Mutating a nanobody against the FAD assembly factor SdhE

The starting design is a 123-residue nanobody that sits against a largely helical face of its target, SdhE from Chromatiaceae, using all three CDR loops. Every structure and outcome here comes from computer prediction, and none has been measured at the bench.

Target sequence: MDHATAHLSGSSAIDEEEKRRLRWSCRRGLLELEHLLGGFLDTGFERLSPAERQAFTALLAEDDQRLNDWFFGRSLPCDPQRRALIARILAEVSVLPPPADP

Starting nanobody: QVQLVESGGGLAKPGGSLRLSCVATGTLGNIIAWGWYRQAPGKDRELVAEINYAGTTKYADSVKGRFTISRDDAKNAVYLQMSDLKSEDTAVYYCNIELVSLARGRIVRDSYWGQGTRVTVSS

A model of the two together, with the target as the first chain:
Amino acid sequence: MDHATAHLSGSSAIDEEEKRRLRWSCRRGLLELEHLLGGFLDTGFERLSPAERQAFTALLAEDDQRLNDWFFGRSLPCDPQRRALIARILAEVSVLPPPADP
Amino acid sequence: QVQLVESGGGLAKPGGSLRLSCVATGTLGNIIAWGWYRQAPGKDRELVAEINYAGTTKYADSVKGRFTISRDDAKNAVYLQMSDLKSEDTAVYYCNIELVSLARGRIVRDSYWGQGTRVTVSS
């Protein structure tokens, strides 16, 4: 492998492809969760540390019912870091313009 | 339902210290911020200190360096350590929390307040 291959495949500059993959993972059966998670991906994800980005990716692997319960405030995850991430997502998306109504 | 109960107020001399406590009970969903506010007679309520979900703090200029806000997630409590007290710190101190939740396609922000605890600083 020469230098051109390292530039194309192993570079941190591939964040755009990862963001496209994550956006597919933000799709939900519940539109409210989809808009919330996609909004954070667009506005807050790049400010996350690598560990926090991994936590966001793991959060997207949870099922809709658990995410719904957490984001609607009906229950809390046991992990304090996950609780802080959910609070961050809600706080940062709450400053965005509201999506268009019908 | 959320209830906030403040304690720790009282009489102090200039240069003295007090520690305020606030315990939250009830359905505590996604809390994004805890705050201490104060209101002196005849004045508007003003922010004293705030600590957010990430541990970031903010202080009014008049108390910076003298007061410290902290929280204890295990007890659902926030504290205000007040040092080098001055007569202008005399006020009723209120605990506040901000909650956020997702409801009906939008972010809903709610705010809850305690009943207050009085701090008097005099010679």

Numbering runs sequentially along each chain, not by an antibody scheme. In CDR1, Asn30 hydrogen-bonds to the backbone of target Trp70 and leans on target Leu90, while Ile32 meets target Ala87 and Ala91. Tyr53 of CDR2 lies across target Ala87 and Arg88.

In CDR3, Val100 rests on target Leu90, and Leu102 sits against target Glu32 and Phe72, with a main-chain hydrogen bond to target Phe71. The backbones of Arg104 and Gly105 bond to target Glu32, and Ile107 covers target Val93 and Ser94. Each round mutates the best design so far, called the template.

Round 1. Serine 101 to arginine changes a CDR3 residue that only grazes target Phe71, Phe72 and Leu90. Once the mutation is made, the predicted interaction is greatly strengthened, and this becomes the template. Arg101 itself touches those residues and target Gly73 only lightly. Next door, however, binder Leu102 gains target Leu33 and Leu36, while binder Ile32 leaves target Ala91. Arginine may help seat the loop so that the leucine sits deeper.

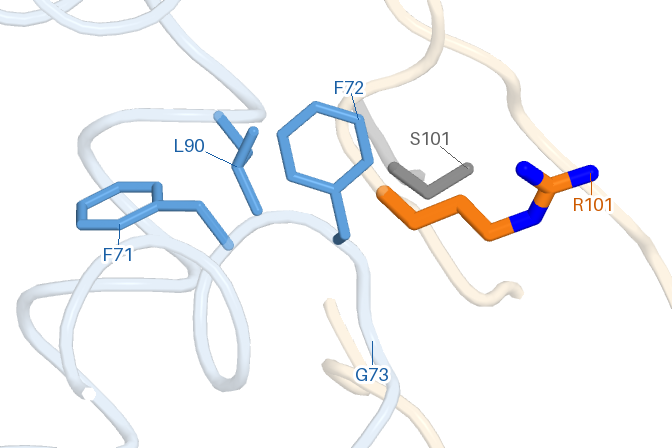
Serine 101 to arginine near target Phe71, Phe72, Gly73 and Leu90, with the old side chain gray, the new one orange and target residues blue. The close-ups each come from a single predicted structure, whose polar contacts are dashed; the text counts only contacts that most of the models share.

Round 2. Tyrosine 53 to asparagine replaces the CDR2 ring, which in the template lies on target Ala87 and Arg88 and hydrogen-bonds to target Glu92. The effect is to reduce predicted binding sharply. The variant cannot be placed reliably on the target. Asparagine is presumably too short and polar to cover this stretch of helix.

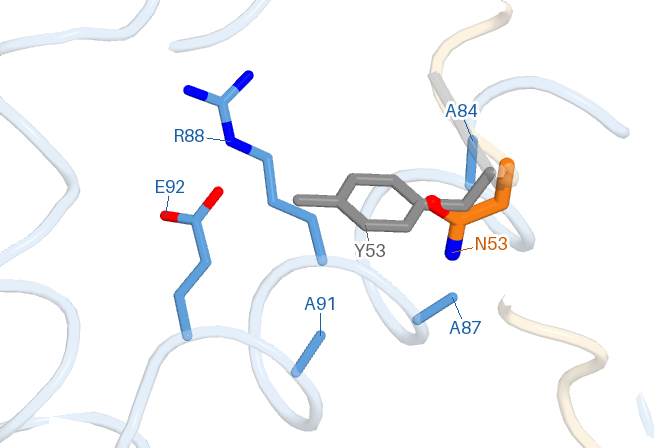
Tyrosine 53 to asparagine, overlaid on the template's pose, with target Ala87, Arg88, Ala91 and Glu92.

Round 3. Isoleucine 107 to phenylalanine enlarges a CDR3 side chain resting on target Val93. Relative to the template, it is predicted to bind about the same and is not kept. The pose shifts, and Phe107 reaches target Glu32, Leu33, Leu36, Phe71, Phe72 and Leu90. Binder Leu102 gives up target Leu33, Leu36 and its main-chain bond, while CDR1 and CDR2 make small gains. The two side chains seem to compete for one hydrophobic patch.

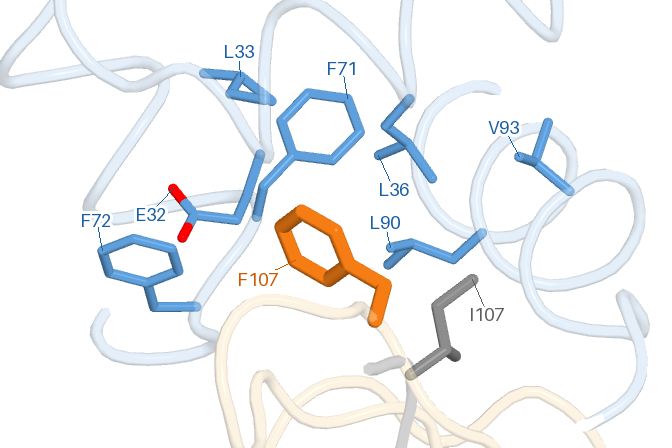
Isoleucine 107 to phenylalanine among target Glu32, Leu33, Leu36, Phe71, Phe72, Leu90 and Val93.

Round 4. Arginine 104 to methionine comes with glycine 105 to isoleucine. Both CDR3 residues brush target Glu32 and the proline-rich tail, and the arginine also skims target Phe72. The pair brings a loss of predicted affinity and is dropped. Both new side chains barely reach target Glu32, with Ile105 also near target Leu96, though binder Tyr53 adds target Ala91. Removing a positive charge near acidic residues could be the cost, but the two mutations cannot be separated.

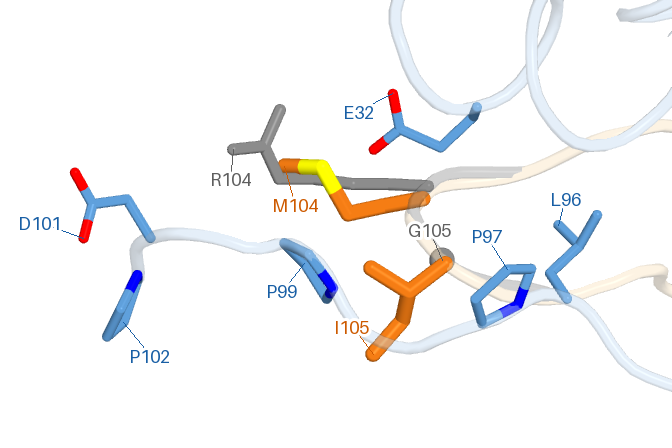
Arginine 104 to methionine and glycine 105 to isoleucine near target Glu32, Leu96, Pro97, Pro99 and Asp101.

Round 5. Isoleucine 32 to glutamine alters a CDR1 residue lying against target Ala87. With glutamine in place, the modelled interaction is undermined, and the template stands. Gln32 makes only a glancing contact with that alanine. The looser fit may matter, although one small contact is a thin explanation.

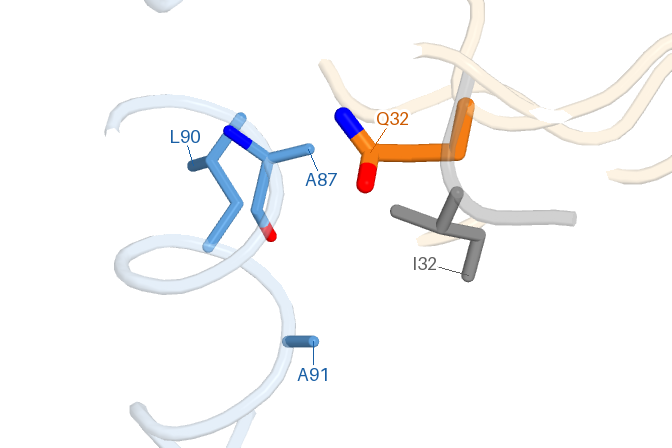
Isoleucine 32 to glutamine beside target Ala87, Leu90 and Ala91.

Round 6. Glycine 105 to tryptophan puts a large ring where CDR3 only skims target Glu32, Leu96, Pro97 and Pro99. What this does to predicted binding is improve it, and the variant becomes the template. Trp105 lies against target Leu31, Glu32, His35 and Pro97 and hydrogen-bonds to the glutamate. Binder Tyr53 gains target Ala91, while binder Ile32 loses target Ala87. The broad indole probably bridges helix and tail in a way that neither glycine nor the isoleucine of round 4 can.

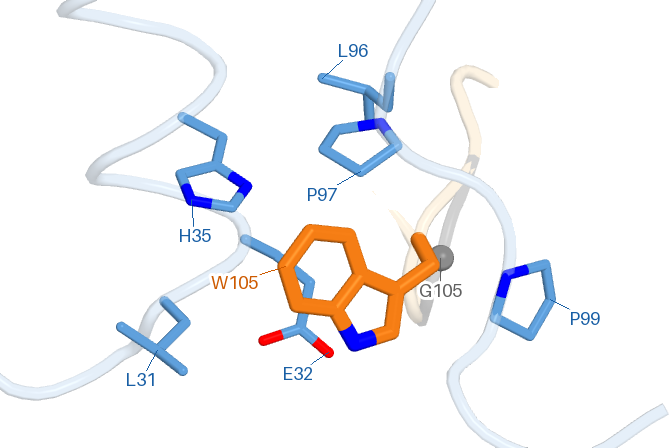
Glycine 105 to tryptophan with target Leu31, Glu32, His35, Leu96, Pro97 and Pro99.

Round 7. Arginine 101 to lysine is paired with leucine 102 to phenylalanine. The arginine now rests on target Phe72, and the leucine nestles among target Glu32, Leu33, Leu36, Phe71 and Phe72. Relative to the template, the pair is predicted to bind far worse. Lys101 keeps its contact, and Phe102 keeps the main-chain bond but trades target Leu33 for Val95. Binder Ile32, Trp105 and Ile107 even add contacts. The ring may fit the pocket poorly, or lysine may be an inadequate stand-in for arginine.

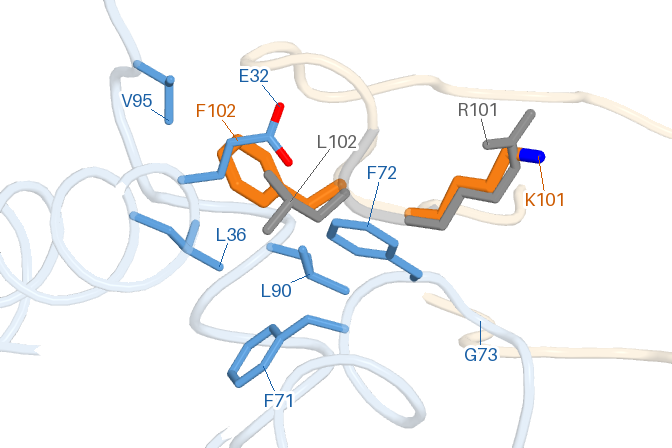
Arginine 101 to lysine and leucine 102 to phenylalanine with target Glu32, Leu36, Phe71, Phe72, Leu90 and Val95.

Round 8. Asparagine 30 to phenylalanine comes with arginine 101 to isoleucine. The asparagine bonds to the backbone of target Trp70 and touches target Leu90, and the arginine lies on target Phe72. The result is a predicted loss of affinity. Phe30 spreads over target Trp70, Leu76, Pro77, Arg83, Ile86, Ala87 and Leu90 but cannot make the hydrogen bond. Ile101 only grazes the target, and binder Leu102 loses target Glu32 and Leu33. The added surface apparently fails to offset these losses, whichever mutation is responsible.

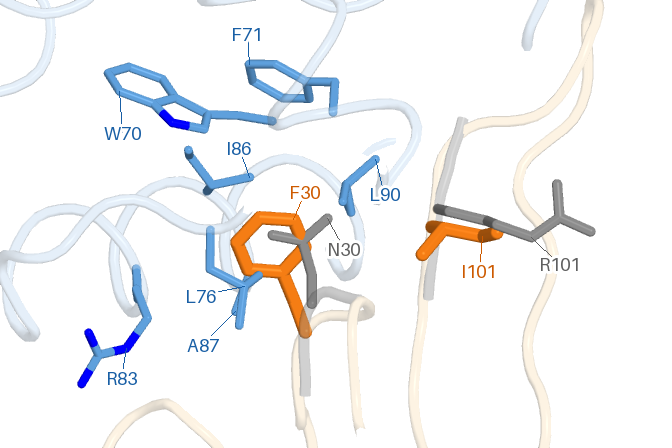
Asparagine 30 to phenylalanine and arginine 101 to isoleucine with target Trp70, Phe71, Leu76, Arg83, Ile86, Ala87 and Leu90.

Round 9. Arginine 101 to valine puts a short, branched side chain in place of the long one on target Phe72. Once it is made, the computed interaction is weakened. Val101 still meets Phe72, and binder Ile32 regains target Ala87, so the contacts do not explain the decline.

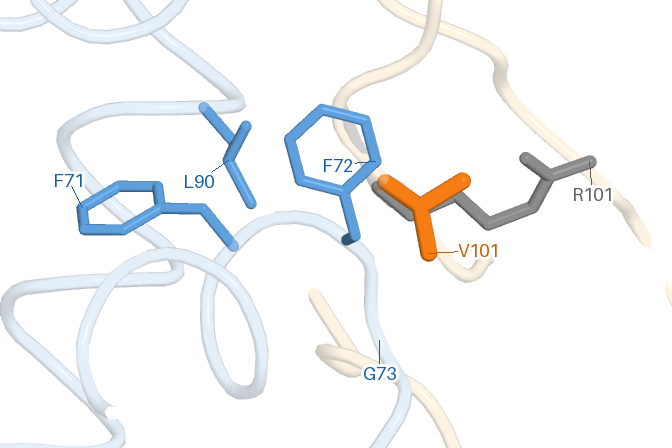
Arginine 101 to valine near target Phe71, Phe72, Gly73 and Leu90.

Round 10. Leucine 102 to asparagine places an amide in the pocket formed by target Glu32, Leu33, Leu36, Phe71 and Phe72. This cuts predicted binding severely, and no trustworthy pose emerges. Asparagine is not much smaller than leucine, so the likely problem is burying a polar group among hydrocarbon side chains.

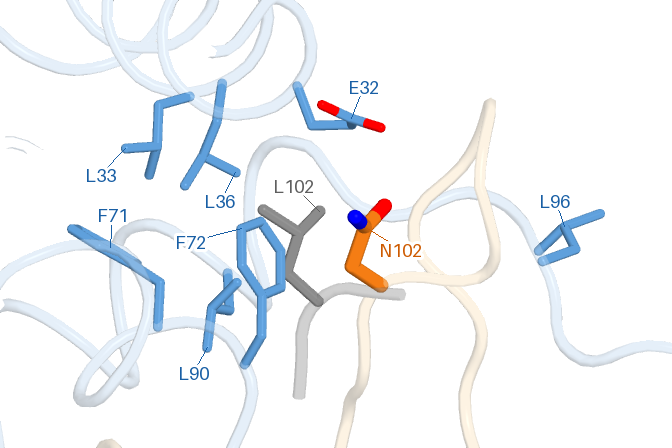
Leucine 102 to asparagine with target Glu32, Leu33, Leu36, Phe71, Phe72 and Leu90.

Round 11. Leucine 102 to lysine brings a positive charge to the same site, between target Glu32 and the leucines and phenylalanines around it. Relative to the template, the variant is expected to bind much worse. Its position on the target is again uncertain. Any attraction to the glutamate seems too little to pay for putting a charge in a greasy pocket.

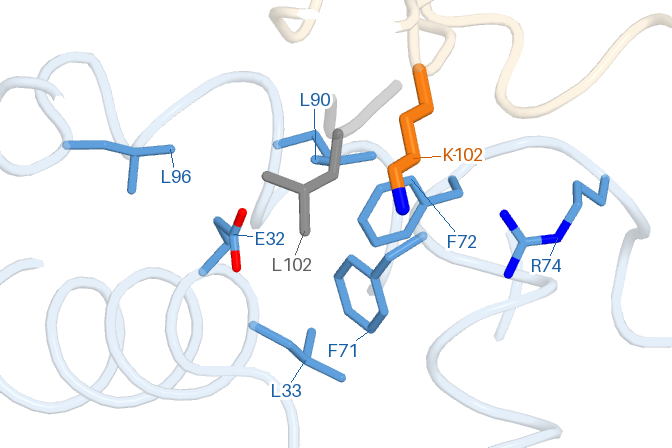
Leucine 102 to lysine, overlaid on the template's pose, with target Glu32, Leu33, Phe71, Phe72, Arg74 and Leu90.

Round 12. Glycine 29 to isoleucine adds a side chain where CDR1 passes lightly over target Gly73 and Leu76. The variant shows a large loss of predicted affinity. Ile29 presses against both residues, and binder Ile32 regains target Ala87, but binder Arg101 comes off target Phe72. The loop may need glycine's backbone freedom, or the added bulk may disturb the neighboring CDR3.

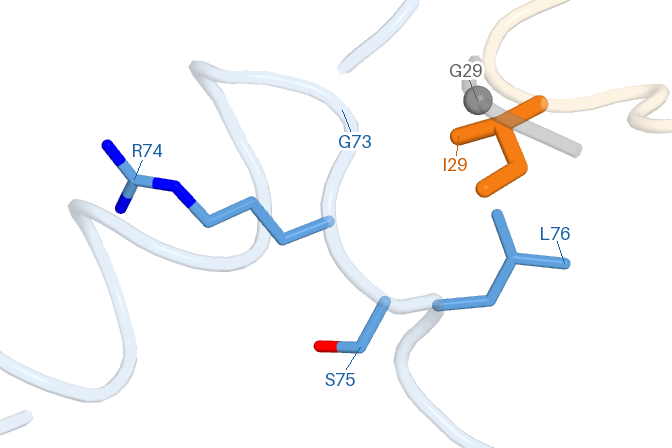
Glycine 29 to isoleucine beside target Gly73, Arg74, Ser75 and Leu76.

Round 13. Leucine 28 to valine shortens a CDR1 residue that just brushes target Gly73 and Leu76. With this mutation, the predicted interaction is preserved at about the template's level, and leucine stays. Val28 keeps only a faint contact with target Leu76. At the rim of the interface, one aliphatic side chain seems to serve as well as the other.

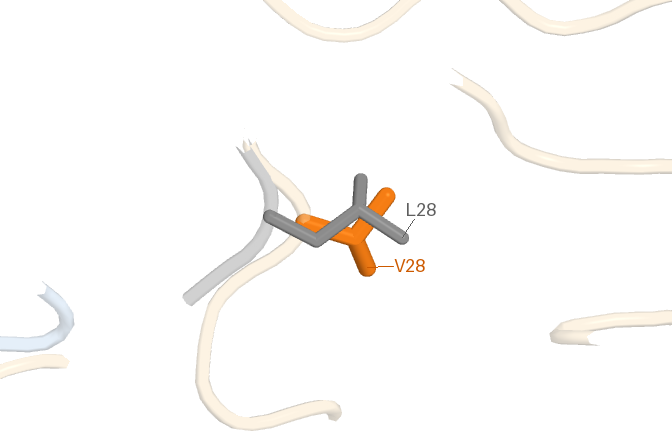
Leucine 28 to valine, with no target residue close enough to be drawn.

Round 14. Arginine 101 to threonine puts a small polar residue at the contact with target Phe72. Its effect on modelled binding is to reduce it. Thr101 holds that contact, as valine does, so touching Phe72 is not the whole story. Arginine's length or charged head may matter, or these branched residues may suit the loop's backbone less well.

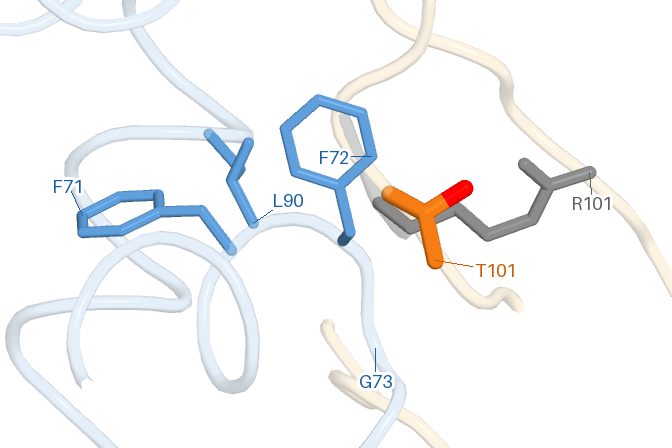
Arginine 101 to threonine near target Phe71, Phe72, Gly73 and Leu90.

Round 15. Tyrosine 53 to serine comes with arginine 101 to alanine, trimming the side chains that cover target Ala87, Arg88 and Ala91 and target Phe72, respectively. Relative to the template, the pair is predicted to bind far worse. Ser53 touches only target Ala84, and Ala101 barely meets the target, although binder Arg109 gains a hydrogen bond to the backbone of target Ala91. Both truncations plausibly contribute, since single substitutions at each position also fare badly.

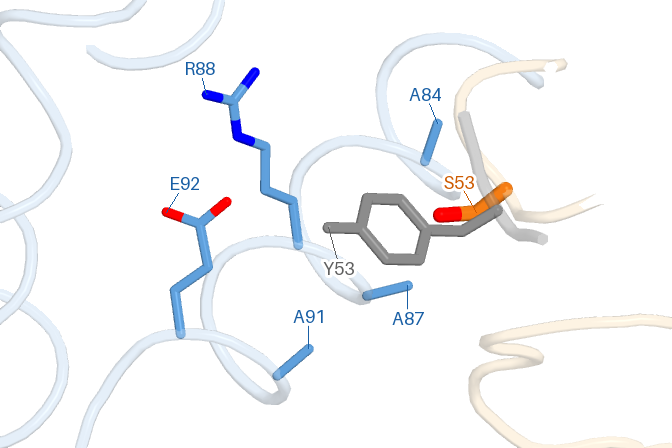
Tyrosine 53 to serine with target Ala84, Ala87, Arg88, Ala91 and Glu92.

Round 16. Leucine 28 to serine makes the rim position near target Gly73 and Leu76 small and polar. The outcome is a loss of predicted affinity. Yet Ser28 bonds to the backbone of target Gly73 and meets target Arg74, and binder Ile32 regains target Ala87. These gains cannot explain the result. Because valine is tolerated, a hydrophobic side chain here may support the shape of CDR1.

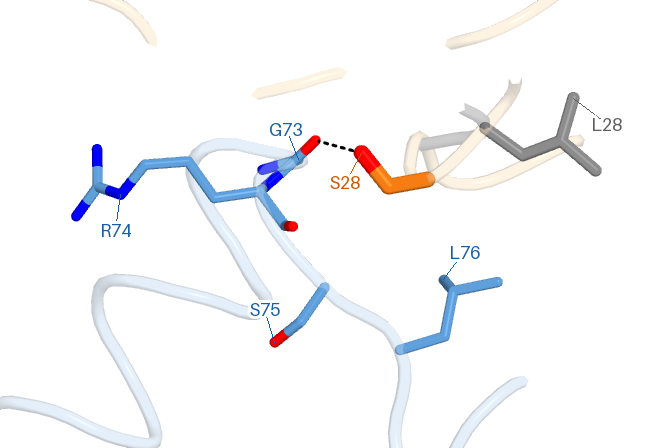
Leucine 28 to serine beside target Gly73, Arg74, Ser75 and Leu76.

Round 17. Tyrosine 53 to methionine exchanges the ring over target Ala87, Arg88 and Ala91 for a flexible hydrophobic chain. Once it is made, the predicted interaction is badly undermined. Met53 settles against target Arg83 and Ala84, a turn earlier on the helix. Together with asparagine and serine, this suggests that the site wants tyrosine's flat ring, and perhaps its hydroxyl, beyond mere hydrophobicity.

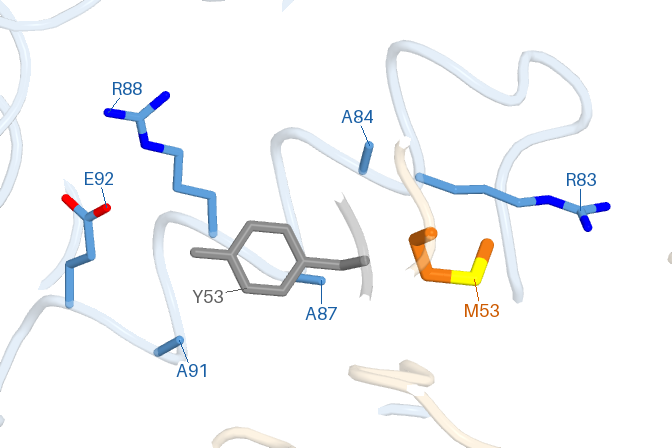
Tyrosine 53 to methionine with target Arg83, Ala84, Ala87, Arg88, Ala91 and Glu92.

Round 18. Leucine 102 to arginine introduces a guanidinium group where leucine meets target Glu32, Leu33, Leu36, Phe71 and Phe72. This reduces computed binding drastically, leaving no dependable pose. As with asparagine and lysine, the pocket appears to reject a side chain that prefers water.

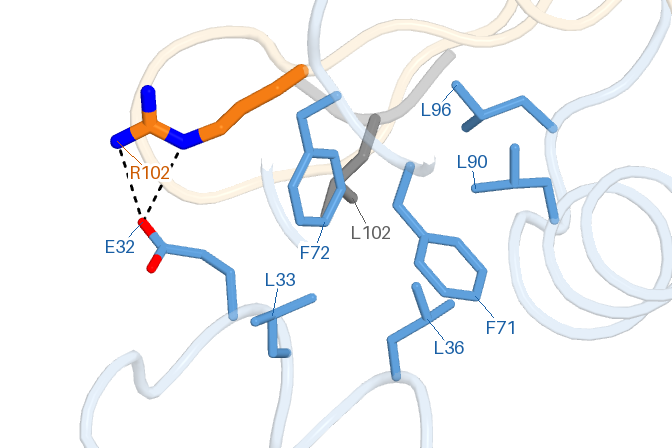
Leucine 102 to arginine with target Glu32, Leu33, Leu36, Phe71, Phe72 and Leu90.

Round 19. Isoleucine 32 to glutamate comes with serine 111 to aspartate. The isoleucine by now only grazes target Ala91, and the serine, in CDR3, has no lasting target contact. Relative to the template, the pair is predicted to bind better, and it is kept. Binder Glu32 sits against target Ala91, Asp111 still makes no steady contact, and binder Ile107 leaves target Val93. The contacts explain little. The added negative charge may play a part, but neither mutation can be credited alone.

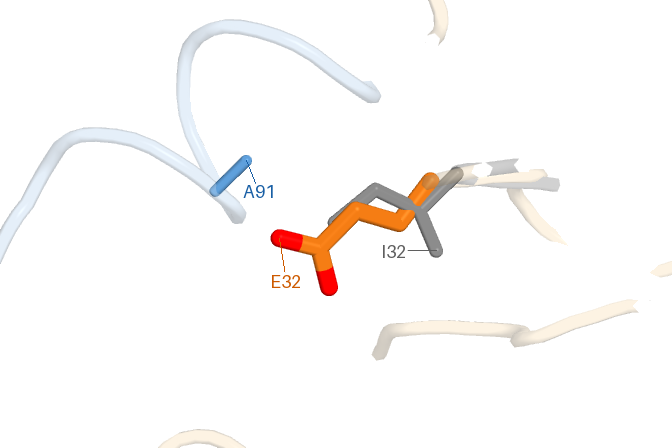
Isoleucine 32 to glutamate beside target Ala91.

The best design overall is the round 19 variant, which carries serine 101 to arginine, glycine 105 to tryptophan, isoleucine 32 to glutamate and serine 111 to aspartate. It is predicted to bind far better than the starting nanobody, with a confidently modelled interface.

Final nanobody: QVQLVESGGGLAKPGGSLRLSCVATGTLGNIEAWGWYRQAPGKDRELVAEINYAGTTKYADSVKGRFTISRDDAKNAVYLQMSDLKSEDTAVYYCNIELVRLARWRIVRDDYWGQGTRVTVSS

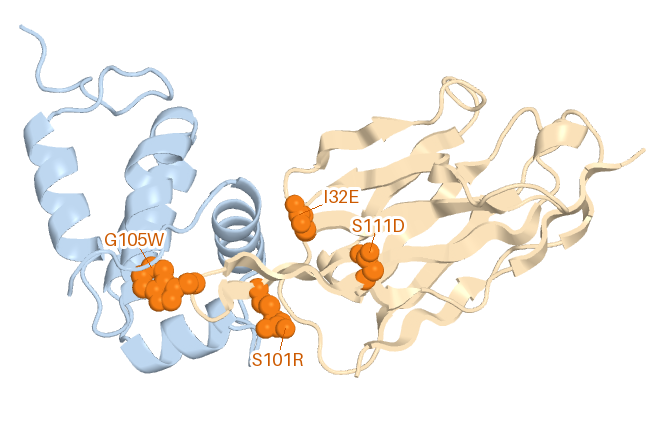
The final complex, with the target pale blue, the binder pale orange and the side chains that differ from the start as orange spheres.

For this target, the predictions favor leucine at binder position 102, set among target Leu33, Leu36, Phe71 and Phe72 with its backbone bonded to Phe71. They favor tyrosine at 53, spanning target Ala87, Arg88 and Ala91 and bonding to target Glu92. Arginine is preferred at 101, beside target Phe72, and tryptophan at 105, between target Leu31, Glu32 and His35 and the prolines of the tail.

Around these, binder Asn30 bonds to the backbone of target Trp70 and joins binder Val100 and Ile107 around target Leu90. The predictions also favor glycine at binder position 29 and an aliphatic residue at 28. Binder Glu32 and Asp111 are supported only as a pair.

The predictions argue against polar or charged residues at 102, giving up the ring at 53, short side chains at 101, bulk at 29 and glutamine at 32. They also discourage chasing extra contacts for their own sake, since those made by binder Phe107, Ile29 and Ser28 bring no predicted gain.